# Mutating a minibinder against a bacterial lipoyl-binding domain-containing protein

The target is a lipoyl-binding domain-containing protein from bacteria.

Target sequence: MSTVDVKTEITGNVWKVLRQAGDTVEEDEPIVILESMKMEIPVVAPEAGTIAEILVQPEQTISEGSVVARLTV

Starting binder sequence: GELRRLKRELKEEPARLREVLEEKGGKSVEVPVDPEDPESNVSIIEAGLVKALKASILWKISQYPEEEAIEVARWYIEQVRRAIEELRAQ

Predicted structure:
């Protein structure tokens, strides 16, 4: 019913996409891993839900605030 | 267990670092981020990077078997605590 955007808090390169549409996730579960500043940085689910879509792919550079996925909650 | 306790501590210590960064304004601190390469540092210059650091640390720990993860978690706790002390001394 409700859709929630999963946003990155930092600019970085998408290194891994760990989930796909249809997956159920818990709050704080990693969905995408970015590489930035010599660190691997997870972009995590803000709350439990089902992934409606993944909006990024590996090797893509994304900016702070970009939506990487949408959850149905 | 011990790893769960250390992970809880690793959620709390970066919050203290963020608070000191906000108090000091305009200051930064170098934090080692790779337990296998201690010369690999990140300069933490703003509160937003502390959130990224916390998330990255917890993710990194999750990549190790439990016995090694405990040692890595302890190392990260020490690095964050040293960063807090260094920042307070500035």
């Amino acid at each position: 019913m409700s859709t929630v955007d999963v946003k990155t808090e930092i600019t970085g390169n998408v290194w891994k996409v760990l989930r796909q549409a249809g997956d159920t996730v818990e709050e704080d579960e990693p969905i995408v891993i970015l590489e930035s500043m010599k660190m691997e940085i997870p972009v995590v689910a803000p709350e439990a839900g089902t992934i409606a879509e993944i909006l990024v792919q590996p090797e893509q550079t994304i900016s702070e605030g970009s939506v990487v996925a949408r959850l149905t909650v | 267990g011990e790893l769960r306790r250390l992970k809880r501590e690793l959620k709390e210590e970066p919050a203290r670092l963020r608070e000191v960064l906000e108090e000091k304004g305009g200051k930064s601190v170098e934090v080692p981020v790779d337990p296998e390469d201690p010369e690999s540092n990140v300069s933490i210059i703003e509160a937003g990077l502390v959130k990224a650091l916390k998330a990255s640390i917890l993710w990194k720990i999750s990549q190790y078997p439990e016995e090694e993860a405990i040692e890595v978690a302890r190392w990260y706790i020490e690095q964050v605590r040293r960063a807090i002390e260094e920042l307070r001394a500035q």

All structures and outcomes here are computed predictions, and none has been tested by experiment.

## 1. S40Y and L49M

The binder mutations S40Y and L49M are, by prediction, probably a neutral change. Loop residue Ser40 only grazes target Lys38, whereas tyrosine lies against it and hydrogen bonds to its backbone. In helix 2, Met49 covers target Met37 as leucine does. The added contact brings no evident benefit, so the starting design remains the baseline.

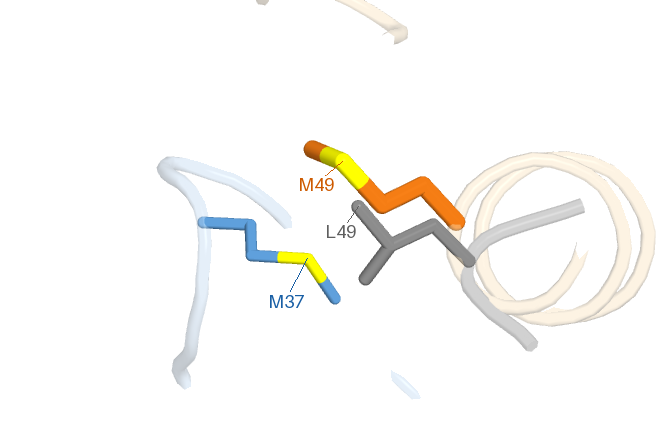
L49M beside target Met37, with the old side chain in gray, the new one in orange and the target in blue. In every panel, a dashed line is a polar contact in that particular model; the discussion ignores those that don't recur across predictions.

## 2. V42M and S56D

The variant with V42M and S56D shows a large loss of predicted affinity. In the baseline, Val42 on strand 2 and Ser56 on helix 2 both touch target Met39, and the serine hydrogen bonds to the backbone of target Glu40. The variant cannot be placed reliably. Aspartate may fit poorly against that backbone, but the two mutations are not separated here.

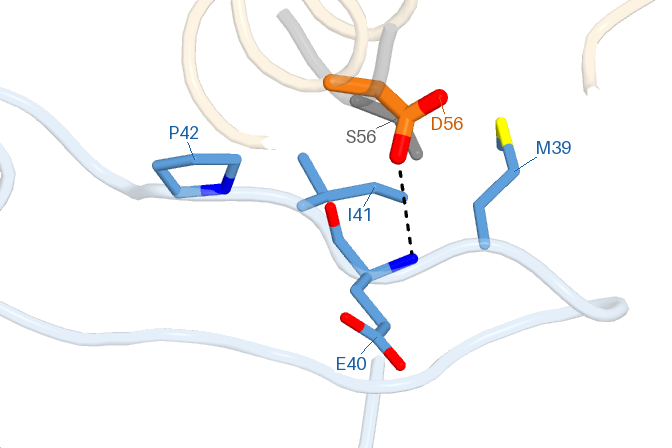
S56D with target Met39, Glu40, Ile41 and Pro42.

## 3. S40N

Taken on its own, S40N appears neutral for modelled binding. Asparagine rests against target Lys38 more fully than serine does, but as with tyrosine, extra contact from this loop seems to count for little. The baseline stands.

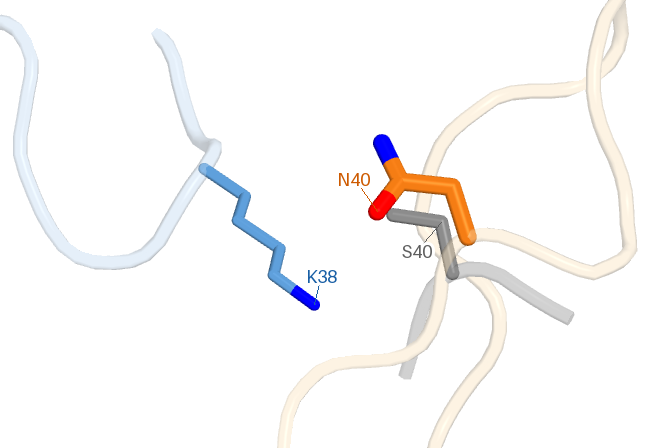
S40N next to target Lys38.

## 4. V33A and L53K

With V33A and L53K, the prediction is for a probably weaker binder. The baseline's Val33 leans on target Met39 from a loop, while Leu53 brushes it from helix 2. No dependable binding geometry emerges for the variant. Shrinking one neighbour and charging the other plausibly spoils the hydrophobic surroundings of that methionine.

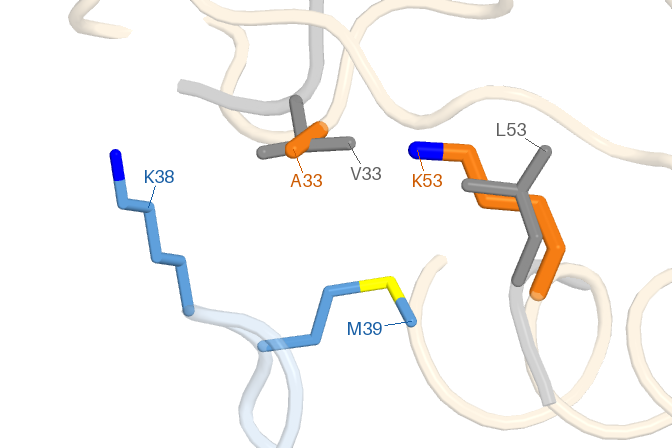
V33A and L53K near target Lys38 and Met39.

## 5. W59R

W59R brings a large drop in predicted affinity. From helix 2, Trp59 spreads across target Leu18, Pro30, Ile33, Glu40 and Pro42, and hydrogen bonds to that glutamate. Arginine could in principle pair with the acid, yet the complex becomes uncertain, suggesting that this mostly nonpolar patch needs the broad indole ring.

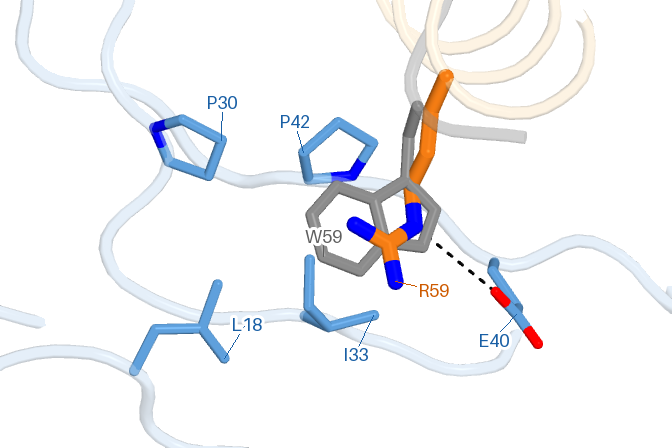
W59R among target Leu18, Pro30, Ile33, Glu40 and Pro42.

## 6. S56K

By itself, S56K appears to disfavor binding in the prediction. Serine's short reach to the backbone of target Glu40 implies that the helix sits close to the target here. Lysine is probably too long for the gap, although there is no trustworthy arrangement in which to inspect it.

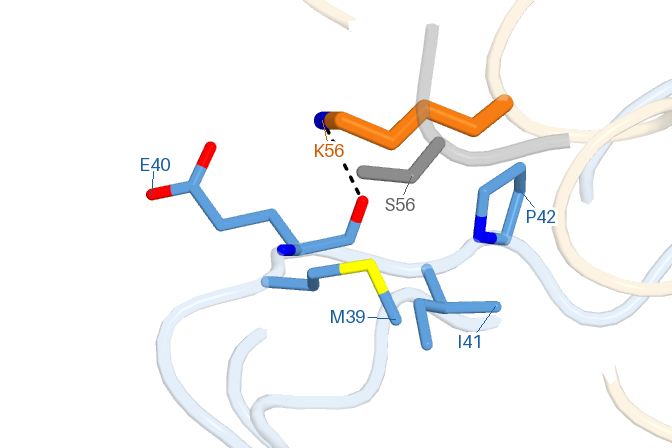
S56K alongside target residues Met39 to Pro42.

## 7. K51N and W59N

K51N with W59N is computed to be a probably worse binder. Asparagine can reproduce neither the salt bridge from the binder's Lys51 to target Glu9 nor the wide footprint of the tryptophan. The variant has no settled placement, and either loss could contribute.

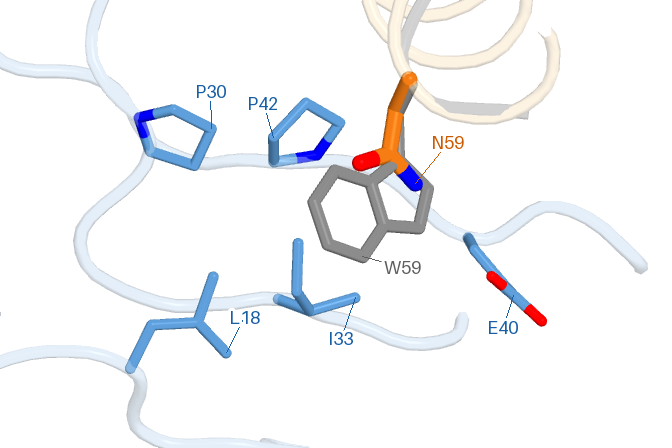
W59N with target Leu18, Pro30, Ile33, Glu40 and Pro42.

## 8. L53N and S56P

Combining L53N and S56P lowers predicted affinity sharply. Both binder positions lie by target Met39, and their new contacts cannot be assigned with confidence. Proline removes the hydroxyl that reaches the target backbone and may distort helix 2, while asparagine makes the neighbouring turn more polar.

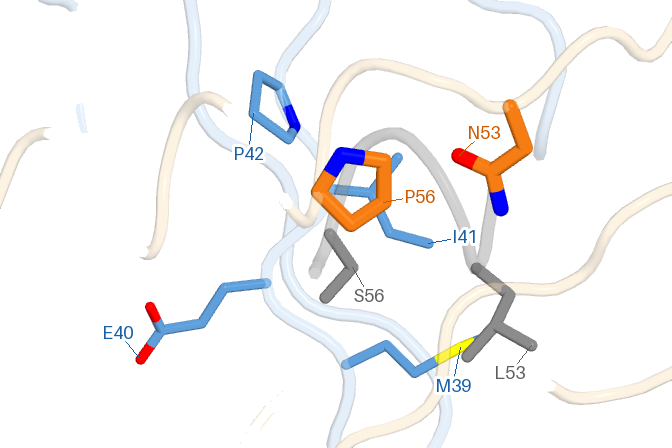
S56P and L53N beside target residues Met39 to Pro42.

## 9. S40D and A55R

Taken together, S40D and A55R appear to leave predicted binding about level. Asp40 forms a salt bridge with target Lys38. On helix 2, Arg55 keeps alanine's contact with target Pro42 and adds a salt bridge to target Glu9. These pairings may barely repay the cost of shedding water, or the mutations may offset each other. Neither is carried forward from this variant.

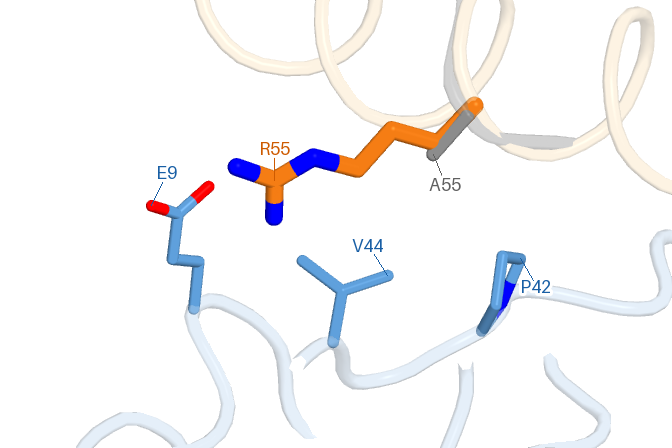
A55R with target Glu9, Pro42 and Val44.

## 10. W59K

W59K is probably a much worse binder, according to the prediction. As with arginine, no reliable complex forms. A flexible, charged chain seems a poor substitute for a flat ring over target Leu18, Ile33 and Pro42, even with target Glu40 nearby.

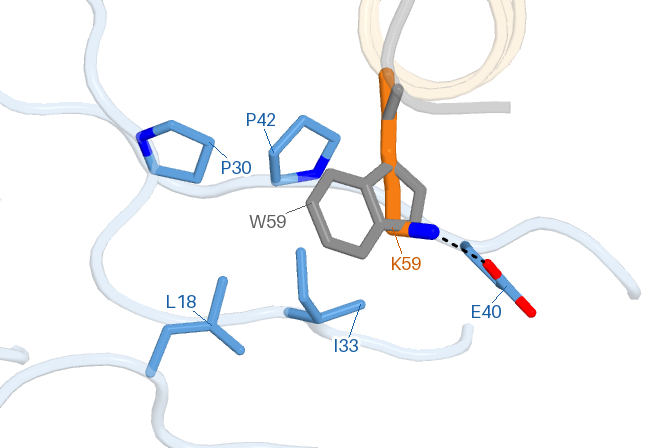
W59K facing target Leu18, Pro30, Ile33, Glu40 and Pro42.

## 11. S56Y

The S56Y variant suffers a large loss of computed affinity. Tyrosine retains a hydroxyl, but carries it much farther out than the serine group that meets the backbone of target Glu40. The binder's position becomes uncertain, most likely because the ring has no room.

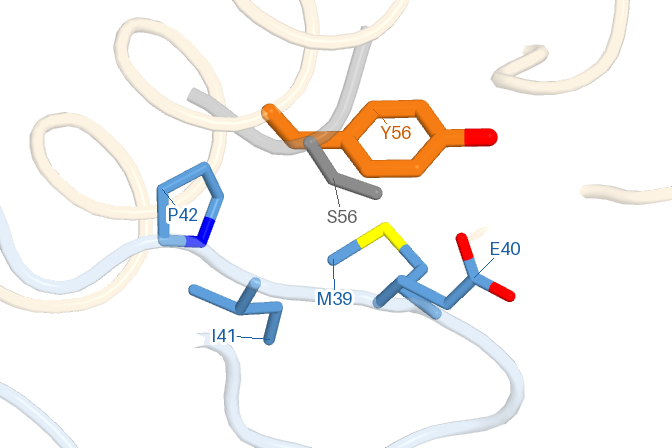
S56Y against target Met39, Glu40, Ile41 and Pro42.

## 12. S43R and S56Y

As a pair, S43R and S56Y appear to disfavor modelled binding strongly. Ser43, on the binder's strand 2, has no consistent target contact in the baseline, and the variant yields no credible interface. Tyrosine alone already causes a large loss, and arginine does not rescue it.

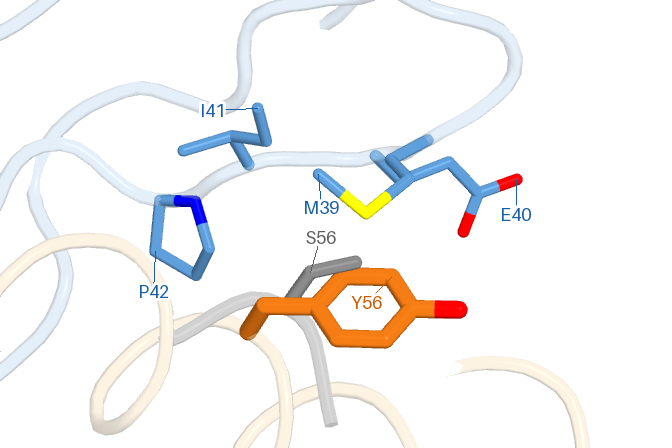
S56Y shown with target residues Met39 to Pro42.

## 13. S56I

The prediction marks S56I as probably a far weaker binder. Isoleucine might seem a good partner for target Met39, but it is branched and cannot make serine's side-chain hydrogen bond. Again the docking is unresolved, consistent with a site that needs a small polar residue.

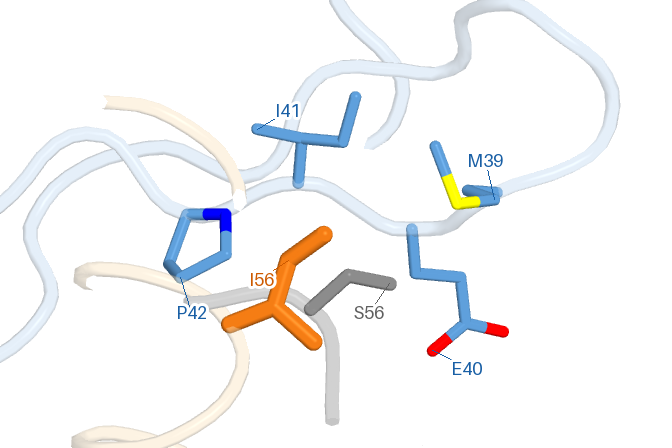
S56I near target Met39, Glu40, Ile41 and Pro42.

## 14. P14L

P14L gives a large gain in predicted affinity. Neither proline nor leucine at this helix 1 position makes steady contact with the target, yet the interface shifts. Binder Val33 now reaches target Lys38, and binder Ser43 hydrogen bonds to the backbone of target Met37. Meanwhile, packing is lost between binder Val42 and target Met39, and between binder Trp59 and target Glu40.

The effect is presumably indirect. Proline lacks the amide hydrogen used in helical hydrogen bonding, so leucine may steady the fold that presents the binding face. This variant becomes the baseline.

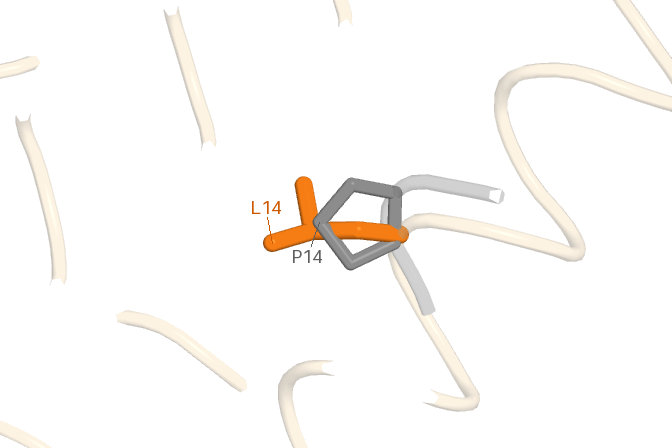
P14L, with no target residue close enough to be drawn.

## 15. S40D and A52I

Added together, S40D and A52I appear to weaken predicted binding. Asp40 trades a backbone hydrogen bond to target Lys38 for packing and a salt bridge. On helix 2, Ile52 keeps alanine's contact with target Ile41 and extends to target Ile10. The binder's Val42 and Trp59 recover their earlier packing, but its Ser43 loses the bond to target Met37. The extra bulk may nudge the binder out of position, though the aspartate could also be responsible.

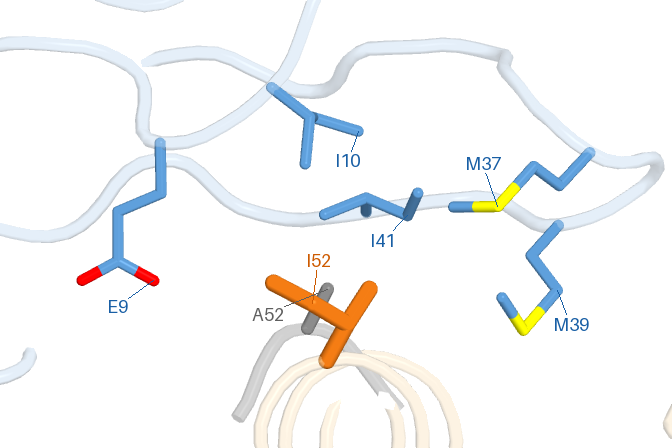
A52I among target Glu9, Ile10, Met37, Met39 and Ile41.

## 16. K54M

K54M is predicted to be, in all likelihood, a much poorer binder. Neither side chain at this helix 2 position engages the target consistently. Elsewhere, binder Val33 lets go of target Lys38, and binder Ser43 loses its bond to target Met37. That suggests an indirect shift, which the local contacts do not explain.

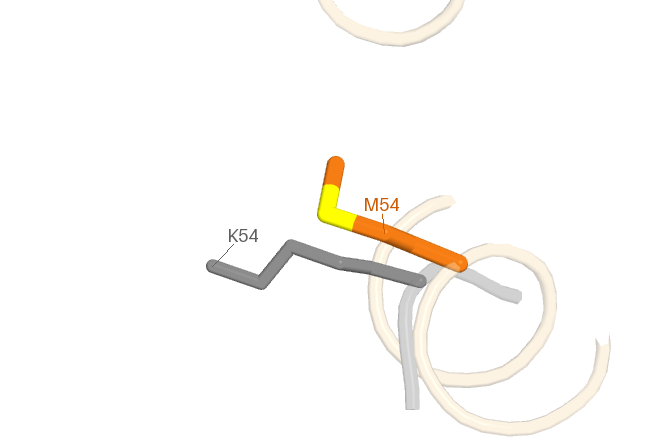
K54M, with no target residue near enough to show.

## 17. S56Y

On the Leu14 baseline, S56Y again produces a large fall in predicted affinity. Serine's hydrogen bond to the backbone of target Glu40 is removed, and no convincing complex remains. Whatever Leu14 does for the binder, it apparently makes no room for a ring here.

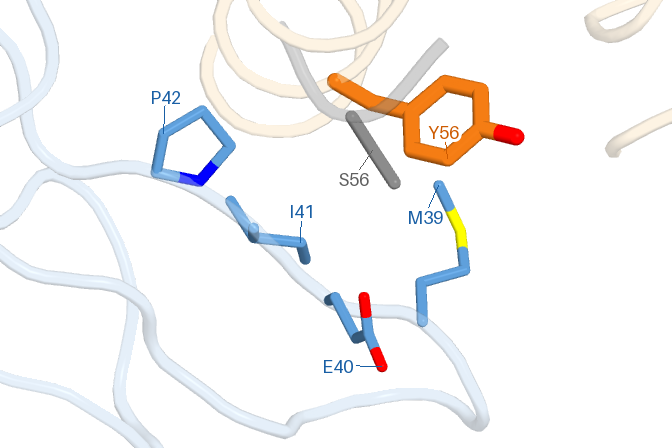
S56Y beside target Met39, Glu40, Ile41 and Pro42.

## 18. K54M and A55R

In combination, K54M and A55R appear to favor binding in the prediction. Met54 still has no steady target contact, while Arg55 preserves the packing against target Pro42 and adds a salt bridge to target Glu9. The contacts lost with K54M alone survive.

Comparison with variant 16 shows that arginine helps when Met54 is present, perhaps by anchoring helix 2. Its value alone is untested, and it was neutral alongside S40D in the starting design. Both mutations join P14L in the baseline.

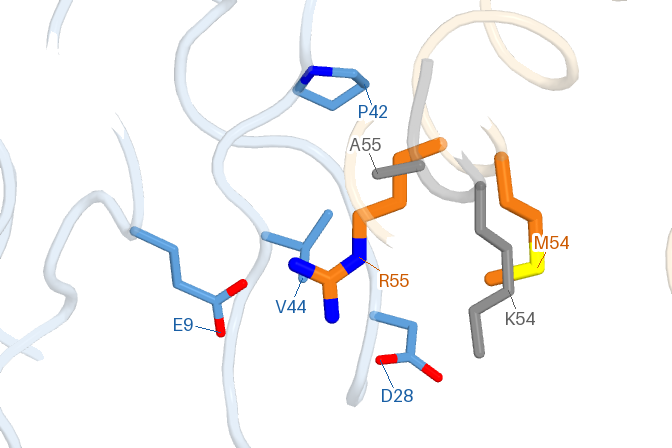
A55R and K54M with target Glu9, Asp28, Pro42 and Val44.

## 19. V42Y and L53V

V42Y with L53V is modelled as a probably worse binder. Tyr42, like valine, only skims target Lys38, and Val53 maintains leucine's contact with target Met39. Binder Arg55 gains contact with target Val44, but binder Ala52 leaves target Ile41, and binder Lys60 loses a salt bridge to target Glu40. Helix 2 may be sitting differently, though neither mutation can be singled out. The baseline is retained.

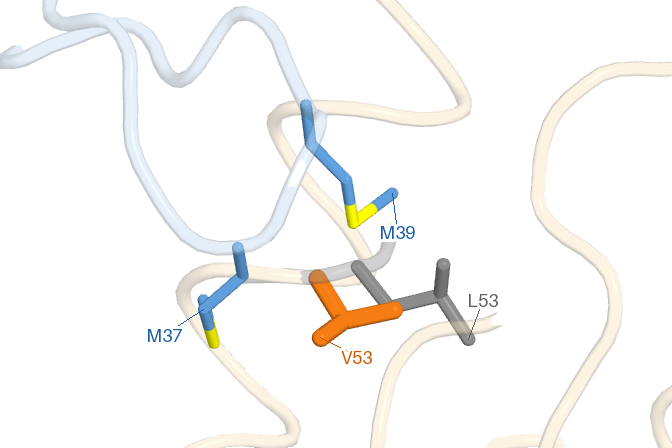
L53V near target Met37 and Met39.

## The best design and what this target wants

The best design carries P14L, K54M and A55R. It has a confidently modelled interface and is predicted to bind far better than the start.

Final binder sequence: GELRRLKRELKEELARLREVLEEKGGKSVEVPVDPEDPESNVSIIEAGLVKALMRSILWKISQYPEEEAIEVARWYIEQVRRAIEELRAQ

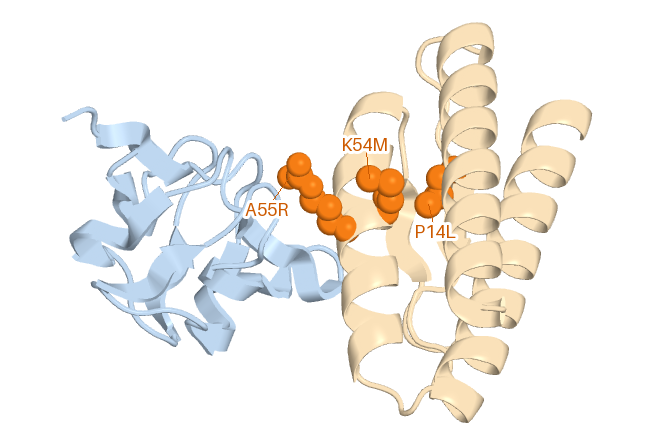
The whole final complex, with the target in pale blue, the binder in pale orange and the side chains that differ from the start as orange spheres.

The predictions favor a binder that lays helix 2 closely along the target strand from Met39 to Pro42. Binder position 56 is best left as a small serine that can hydrogen bond to the backbone of target Glu40. Position 59 favors tryptophan, which covers target Leu18, Ile33 and Pro42 and also bonds to that glutamate. Every variant replacing either residue lowers predicted affinity.

Around these, the favored design keeps hydrophobic side chains: Val33 and Leu53 on target Met39, Leu49 on target Met37, and a small Ala52 on target Ile41. Its positive charges meet the target's acids, with Lys51 and Arg55 at target Glu9 and Lys60 at target Glu40. Binder Ser40 and Ser43 hydrogen bond to the target loop at Lys38 and Met37, respectively.

Away from the interface, the predictions prefer leucine to proline at binder position 14, and accept Met54 only in the company of Arg55. They argue against bulk or charge at position 56, against exchanging the ring at 59 for a polar chain, and against assuming that an added contact raises predicted affinity.